# Side-chain replacements in a nanobody against a bacterial nucleotidyl transferase domain protein

The target was a bacterial polymerase nucleotidyl transferase domain-containing protein.

Target sequence: MVERIKLTELLKEFRTGLETVYGSQLKGLYLFGSYARGEQDEESDVDMLVVVNDFESYYAEIHRTGQLMSDLSLKYSVTLCEVFIKEADWRHGDTPFLMNVRSEAIAA

Starting nanobody, numbered sequentially along the chain: QLQLVESGGGLVQAGGSLRLSCTASGSMNRMGWFRQGPGKEREFVAVIRSSDGRTYYVDSVKGRFTISRDNAKNTLYLQMNSLKSEDTAVYYCAAHDLTNELLNYWGKGTRVTVSS

Predicted starting complex, target first:
Amino acid sequence: MVERIKLTELLKEFRTGLETVYGSQLKGLYLFGSYARGEQDEESDVDMLVVVNDFESYYAEIHRTGQLMSDLSLKYSVTLCEVFIKEADWRHGDTPFLMNVRSEAIAA
Amino acid sequence: QLQLVESGGGLVQAGGSLRLSCTASGSMNRMGWFRQGPGKEREFVAVIRSSDGRTYYVDSVKGRFTISRDNAKNTLYLQMNSLKSEDTAVYYCAAHDLTNELLNYWGKGTRVTVSS
Repeated sequence: MVERIKLTELLKEFRTGLETVYGSQLKGLYLFGSYARGEQDEESDVDMLVVVNDFESYYAEIHRTGQLMSDLSLKYSVTLCEVFIKEADWRHGDTPFLMNVRSEAIAA
Repeated sequence: QLQLVESGGGLVQAGGSLRLSCTASGSMNRMGWFRQGPGKEREFVAVIRSSDGRTYYVDSVKGRFTISRDNAKNTLYLQMNSLKSEDTAVYYCAAHDLTNELLNYWGKGTRVTVSS
């Protein structure tokens, strides 16, 4: 479990790292899940929704951010999990997952 | 300040029906229903998008629940048919303004209890 002050620092570093990777293609970053709800415990992941303009391969995005994810997870002693979504899907998709994320998410 | 007020909850026997209402103080792009059962996390139930009238439902309620909207009254409805005990929950109306991607407005909820 990461303290709230350290969570804020983690999120700032993550955003900065993503801005380096994506530049203007980064369209949003949202904390969701137990940390967003304040229901986290010692085993909880820090769940992040990464909104990018577009991408061809979800797997390629995982690889593109792998070092950043590994470095921050180690630095903060937390499991950092990311979910990528295209901006169009985030704006226009109304799946149960997206509606649940919208119901609890905090912009980072 | 958008305000949402739910009504229509109550006690009903399994197999029965209820109609929930949510009156809104203004216009919004998405309005929807969420529910929270005993000891459970709040979950999505249904949504209607005002721009094109499209609707989406969680699988467990498809075919039984119908979301609709009366634009003249700024009122959202949830018709719940063939109710089951697992539908017992506090039902919340939720919405966001036309420019916001997050659901920022919530009602106080209305309780639905389905007895066997």

Every structure and outcome here reflects a computer prediction, not a laboratory measurement.

## Arg30 and Val47, facing the target's Asp94 loop

The first mutant combined R30S and V47Y. The binder's Arg30 had formed a salt bridge with target Asp94, hydrogen-bonded to the backbone of target Arg91 and rested against target Met99. Its Val47 had touched the same Asp94 and Met99. The model's output for the pair was greatly impaired binding, with no reliable placement on the target. A lost charge pair or crowding by the bulky tyrosine could each have been responsible. The starting design remained the parent sequence, the best so far and the basis for the next mutant.

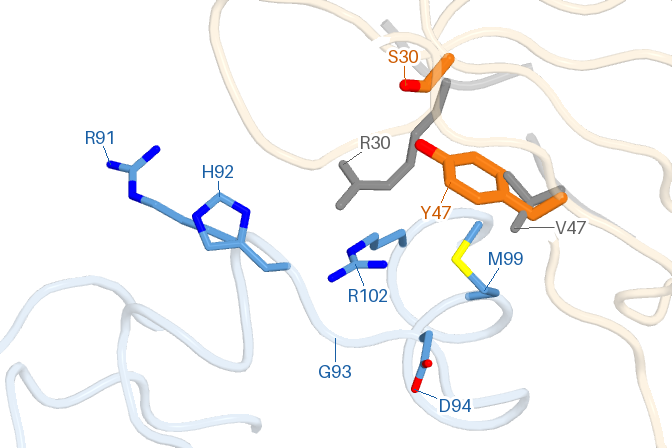
R30S and V47Y, with old side chains in gray, new ones in orange and target residues, including Arg91, Asp94 and Met99, in blue. Throughout, dashed lines are the polar contacts of just the one model drawn; only those that persist from model to model count as bonds in the text.

R30N alone changed the same partner of target Asp94. With this replacement, the binder was predicted to grip far worse, and its position became uncertain. Asparagine can form hydrogen bonds, but it probably lacked the reach and positive charge that suited arginine to this acidic site.

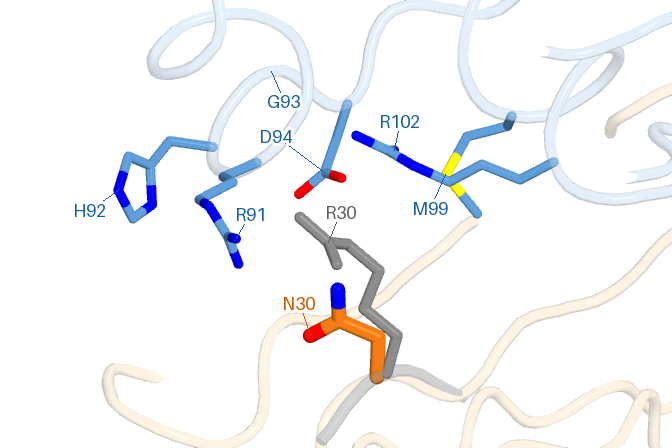
R30N laid onto the parent's pose, near target Arg91, Asp94 and Met99.

## The CDR3 loop and the target's helices

L98G removed a side chain in CDR3, the binder's third antigen-binding loop, that had made no steady target contact. The computed verdict was stabilizing for binding. Glycine made no steady contact either, so the contacts did not explain the gain, though a freer backbone may have helped the loop settle. L98G entered the parent sequence.

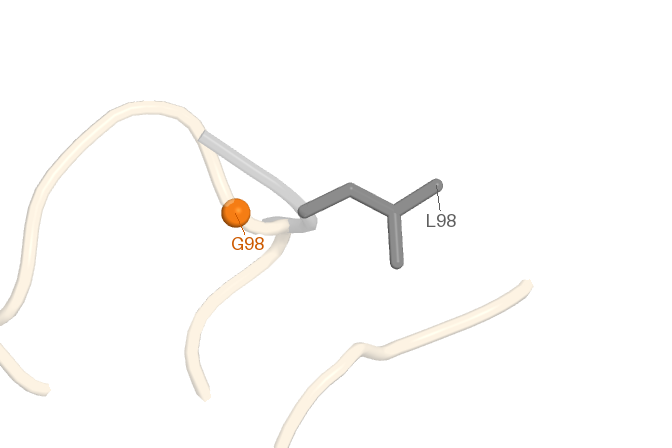
L98G, with no target residue near enough to be drawn.

T99E replaced the binder's neighboring Thr99, which also lacked a lasting contact. The model reported essentially unaltered binding. The glutamate found no partner, suggesting that its charge mattered little here, and it was not carried forward.

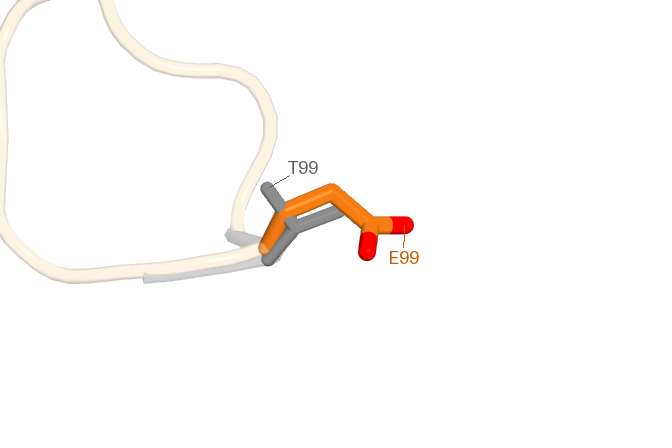
T99E, with no target residue within drawing range.

L103D changed a leucine that had packed against target Met99, Arg102 and Ser103 while sharing a backbone-to-backbone hydrogen bond with that arginine. With aspartate there, the binder was expected to hold on far less well. No dependable bound structure emerged, plausibly because burying a carboxylate in place of a hydrophobic side chain is costly.

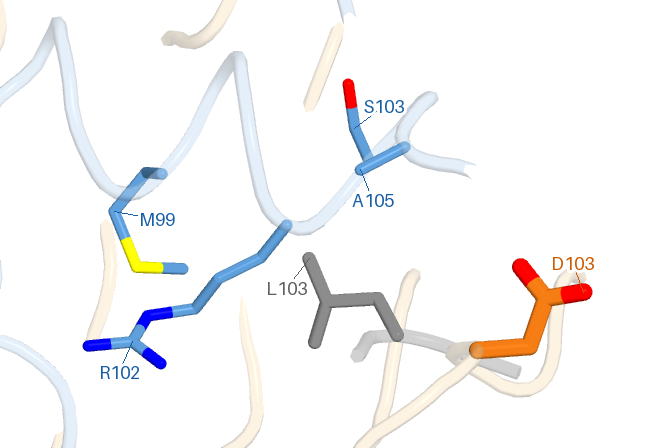
L103D laid onto the parent's pose, beside target Met99, Arg102 and Ser103.

E101L and L102S came together. The binder's Glu101 had lain against target Trp90 and Arg91, its backbone hydrogen-bonded to target Arg102, while its Leu102 had touched the target's Tyr30, Trp90, Arg102 and Ala105. The pair was predicted to be strongly destabilizing for binding, and the complex could not be modelled with confidence. A small, polar serine may have left the aromatic patch uncovered, although this mutant could not separate the two effects.

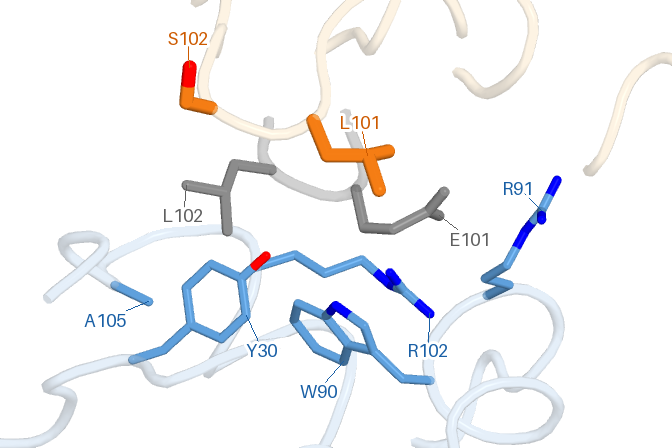
E101L and L102S laid onto the parent's pose, near target Tyr30, Trp90, Arg91 and Arg102.

L103E returned to the leucine lying against target Met99, Arg102 and Ser103. The model indicated severely impaired binding and gave no trustworthy arrangement. Being one carbon longer than aspartate apparently did not make glutamate's charge any more acceptable.

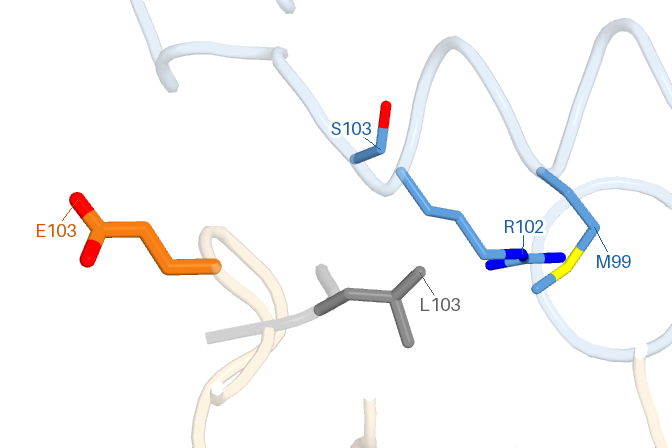
L103E laid onto the parent's pose, beside target Met99, Arg102 and Ser103.

The next mutant paired H96E with E101L. The binder's His96 had no steady contact, whereas Glu101 had leaned on target Trp90 and Arg91. With both replacements, the binder was predicted to grip far better. Glu96 made no steady contact, and Leu101 kept the same packing partners and the backbone hydrogen bond to target Arg102. Elsewhere, binder Glu41 lost its salt bridge to target Arg37, and binder Leu102 stopped touching target Arg102. Leucine may have suited the tryptophan surface better than glutamate did, but neither replacement could be credited alone. The result also cast more suspicion on L102S in the earlier pair. H96E and E101L joined L98G in the parent sequence.

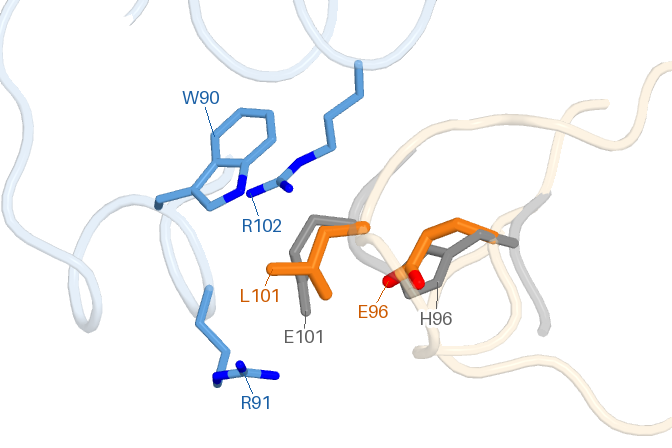
E101L and H96E, with target Trp90, Arg91 and Arg102.

G98E and L103V altered a glycine that now just grazed target Arg91 and the leucine covering target Met99, Arg102 and Ser103. The computed verdict was destabilizing. The binder's Glu98 had no steady contact, and its Val103 kept the backbone bond and packing with target Arg102 but no longer reached the other two residues. Binder Arg30 also lost its packing on that arginine, while the Glu41 salt bridge returned. Valine's shorter reach and the loss of glycine could both have contributed.

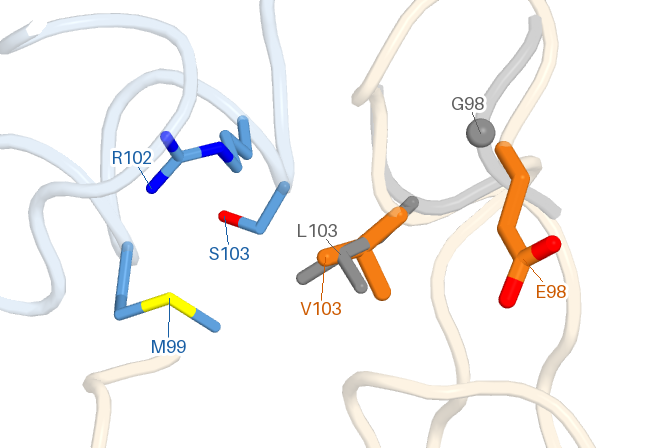
L103V and G98E, with target Met99, Arg102 and Ser103.

## The surface from target Arg91 to Ser103

V47L enlarged the binder's valine that had sat against target Asp94 and Met99. The model returned impaired binding. Leucine touched the same two residues, and binder Glu41 regained its bridge to target Arg37, so the contacts offered no clear cause. The space may have fitted the smaller valine better.

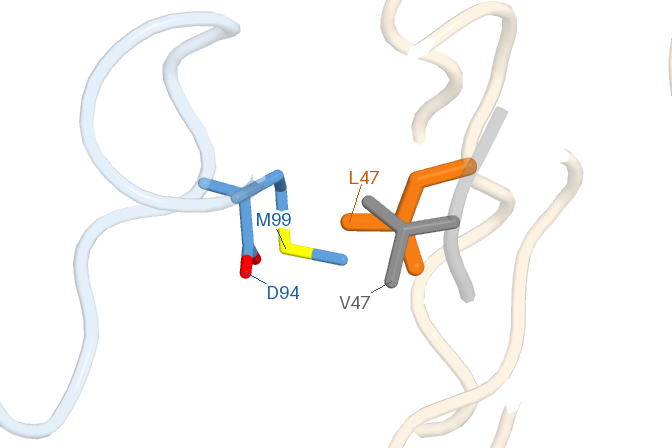
V47L beside target Asp94 and Met99.

L103A trimmed the side chain spanning target Met99, Arg102 and Ser103 to a methyl group. With alanine, the binder's predicted grip was far weaker, and no convincing complex formed. Since alanine is uncharged, this suggested that the position needed nonpolar bulk as well as neutrality.

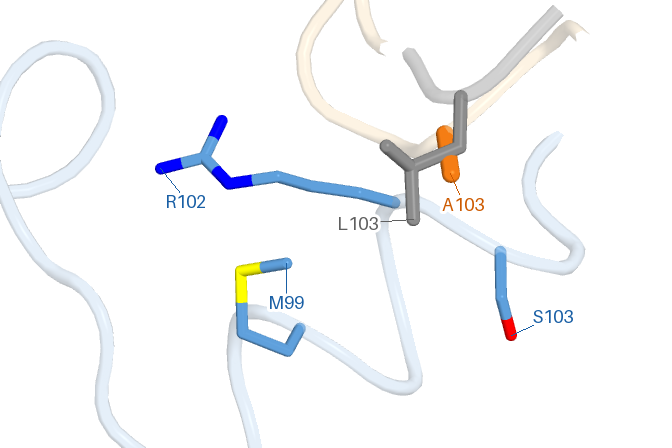
L103A laid onto the parent's pose, near target Met99, Arg102 and Ser103.

G98Q added a side chain where the binder's glycine had only brushed target Arg91. The change was computed to be destabilizing for binding. Glutamine made no lasting contact, although binder Asn100 gained a backbone hydrogen bond to target Tyr30 and binder Leu102 again touched target Arg102. Glycine had now outperformed both leucine and glutamine, consistent with an effect on loop shape.

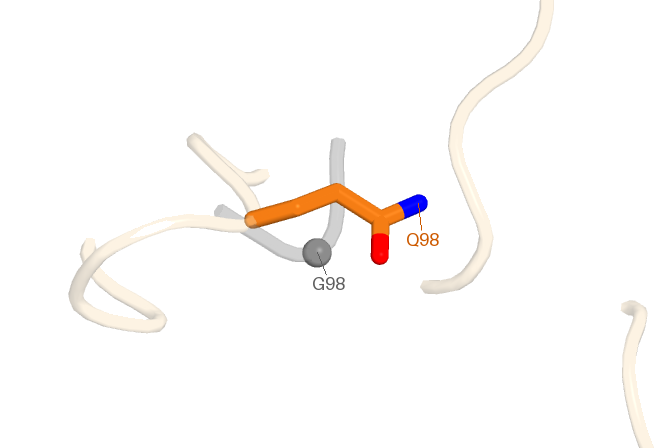
G98Q, with no target residue close enough to appear.

Y56P replaced a binder tyrosine that had lain across target Asp94, Thr95 and Pro96. Modelled binding was about the same. Proline touched only the aspartate, suggesting that the ring's wider contacts added little or that proline made up for them in some other way. The parent sequence kept Tyr56.

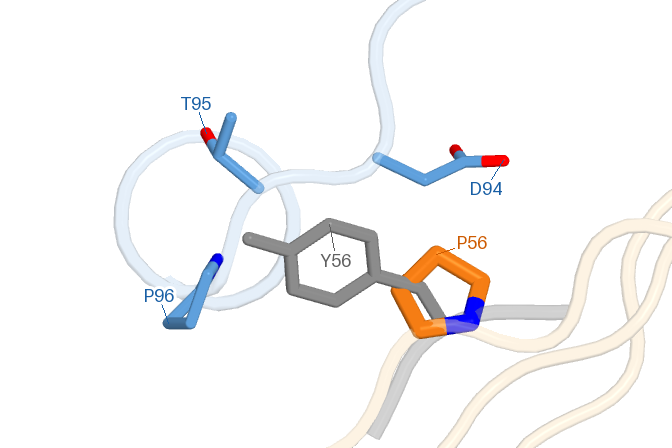
Y56P beside target Asp94, Thr95 and Pro96.

## Around target Arg102 and Tyr30

R30K and L102V were made together. Binder Arg30 had bonded to target Arg91 and Asp94 and packed against target Met99 and Arg102, while binder Leu102 had touched target Tyr30, Trp90 and Ala105. With this pair, the binder was expected to grip far worse. Lysine preserved the salt bridge and hydrogen bond but lost the packing on target Met99 and Arg102, and valine lost target Trp90. Binder Asn100 gained a backbone hydrogen bond to target Tyr30. Reduced packing at either replaced position may have caused the drop.

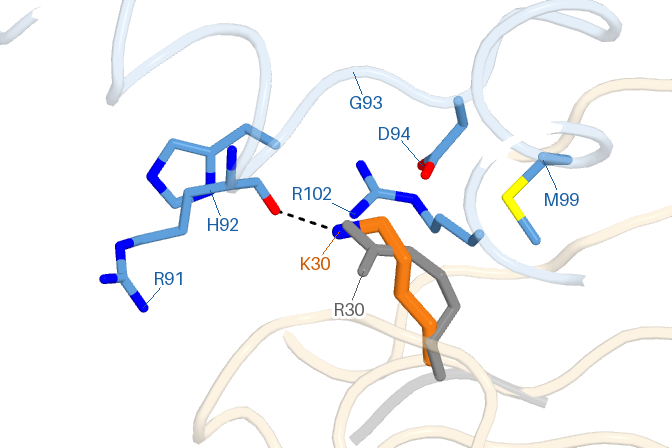
R30K among target Arg91, Asp94, Met99 and Arg102.

N100P and L103V changed an asparagine that had skimmed target Tyr30 and Trp90 and the leucine against target Met99, Arg102 and Ser103. The predicted verdict was strongly destabilizing, with no reliable bound structure. An earlier mutant carrying L103V had kept its place on the target, so proline may have added strain to the loop, though it was never tested alone.

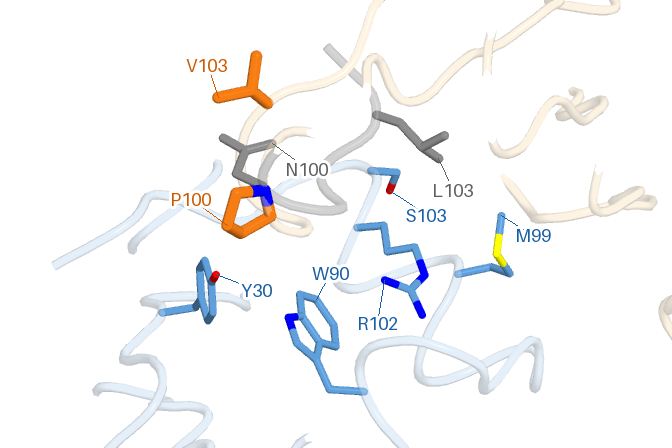
L103V and N100P laid onto the parent's pose, near target Tyr30, Trp90, Met99, Arg102 and Ser103.

L103E was then repeated on the parent sequence carrying H96E and E101L, where the leucine still met target Met99, Arg102 and Ser103. The model again showed greatly impaired binding and no settled placement. The improvements elsewhere apparently could not offset a charge at this packing site.

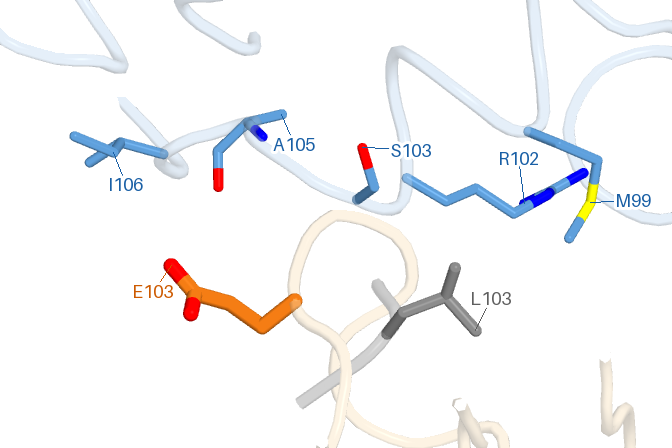
L103E laid onto the parent's pose, with target Met99, Arg102, Ser103, Ala105 and Ile106.

## The interface as a whole

The best design carried H96E, L98G and E101L. It was predicted to bind far better than the starting nanobody, with a confidently modelled interface.

Final sequence: QLQLVESGGGLVQAGGSLRLSCTASGSMNRMGWFRQGPGKEREFVAVIRSSDGRTYYVDSVKGRFTISRDNAKNTLYLQMNSLKSEDTAVYYCAAEDGTNLLLNYWGKGTRVTVSS

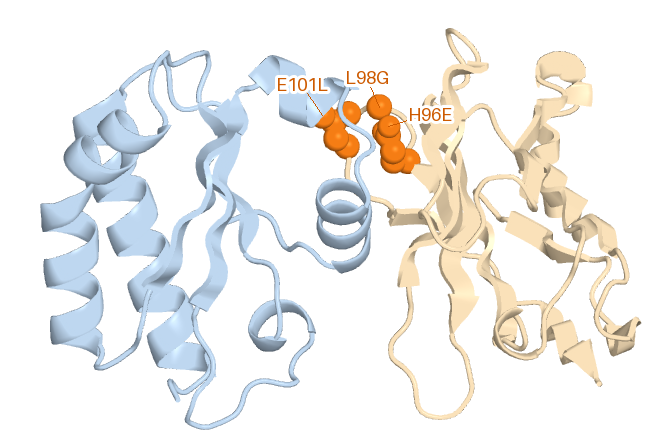
The final complex, with the target in pale blue, the binder in pale orange and side chains that differ from the start as orange spheres.

The predictions favored a binder that met target Asp94 with a long, positive side chain and covered the neighboring helices with hydrophobic ones. On the binder, that meant arginine at 30, a compact valine at 47 and a full-sized leucine at 103. Leucines at 101 and 102 against target Trp90, along with Glu96, were also favored, though these positions were only tested in pairs. Glycine was preferred at 98, probably for the loop's shape. The binder's Phe34, Phe44 and Trp106 added packing, and its Arg42 and Arg49 added hydrogen bonds, but none of these was varied. Positions 56 and 99 each tolerated the one replacement tried.

The predictions disfavored shortening the binder's Arg30, enlarging its Val47 and making position 103 acidic or small. Less certainly, they also argued against a smaller residue at 102 and proline at 100.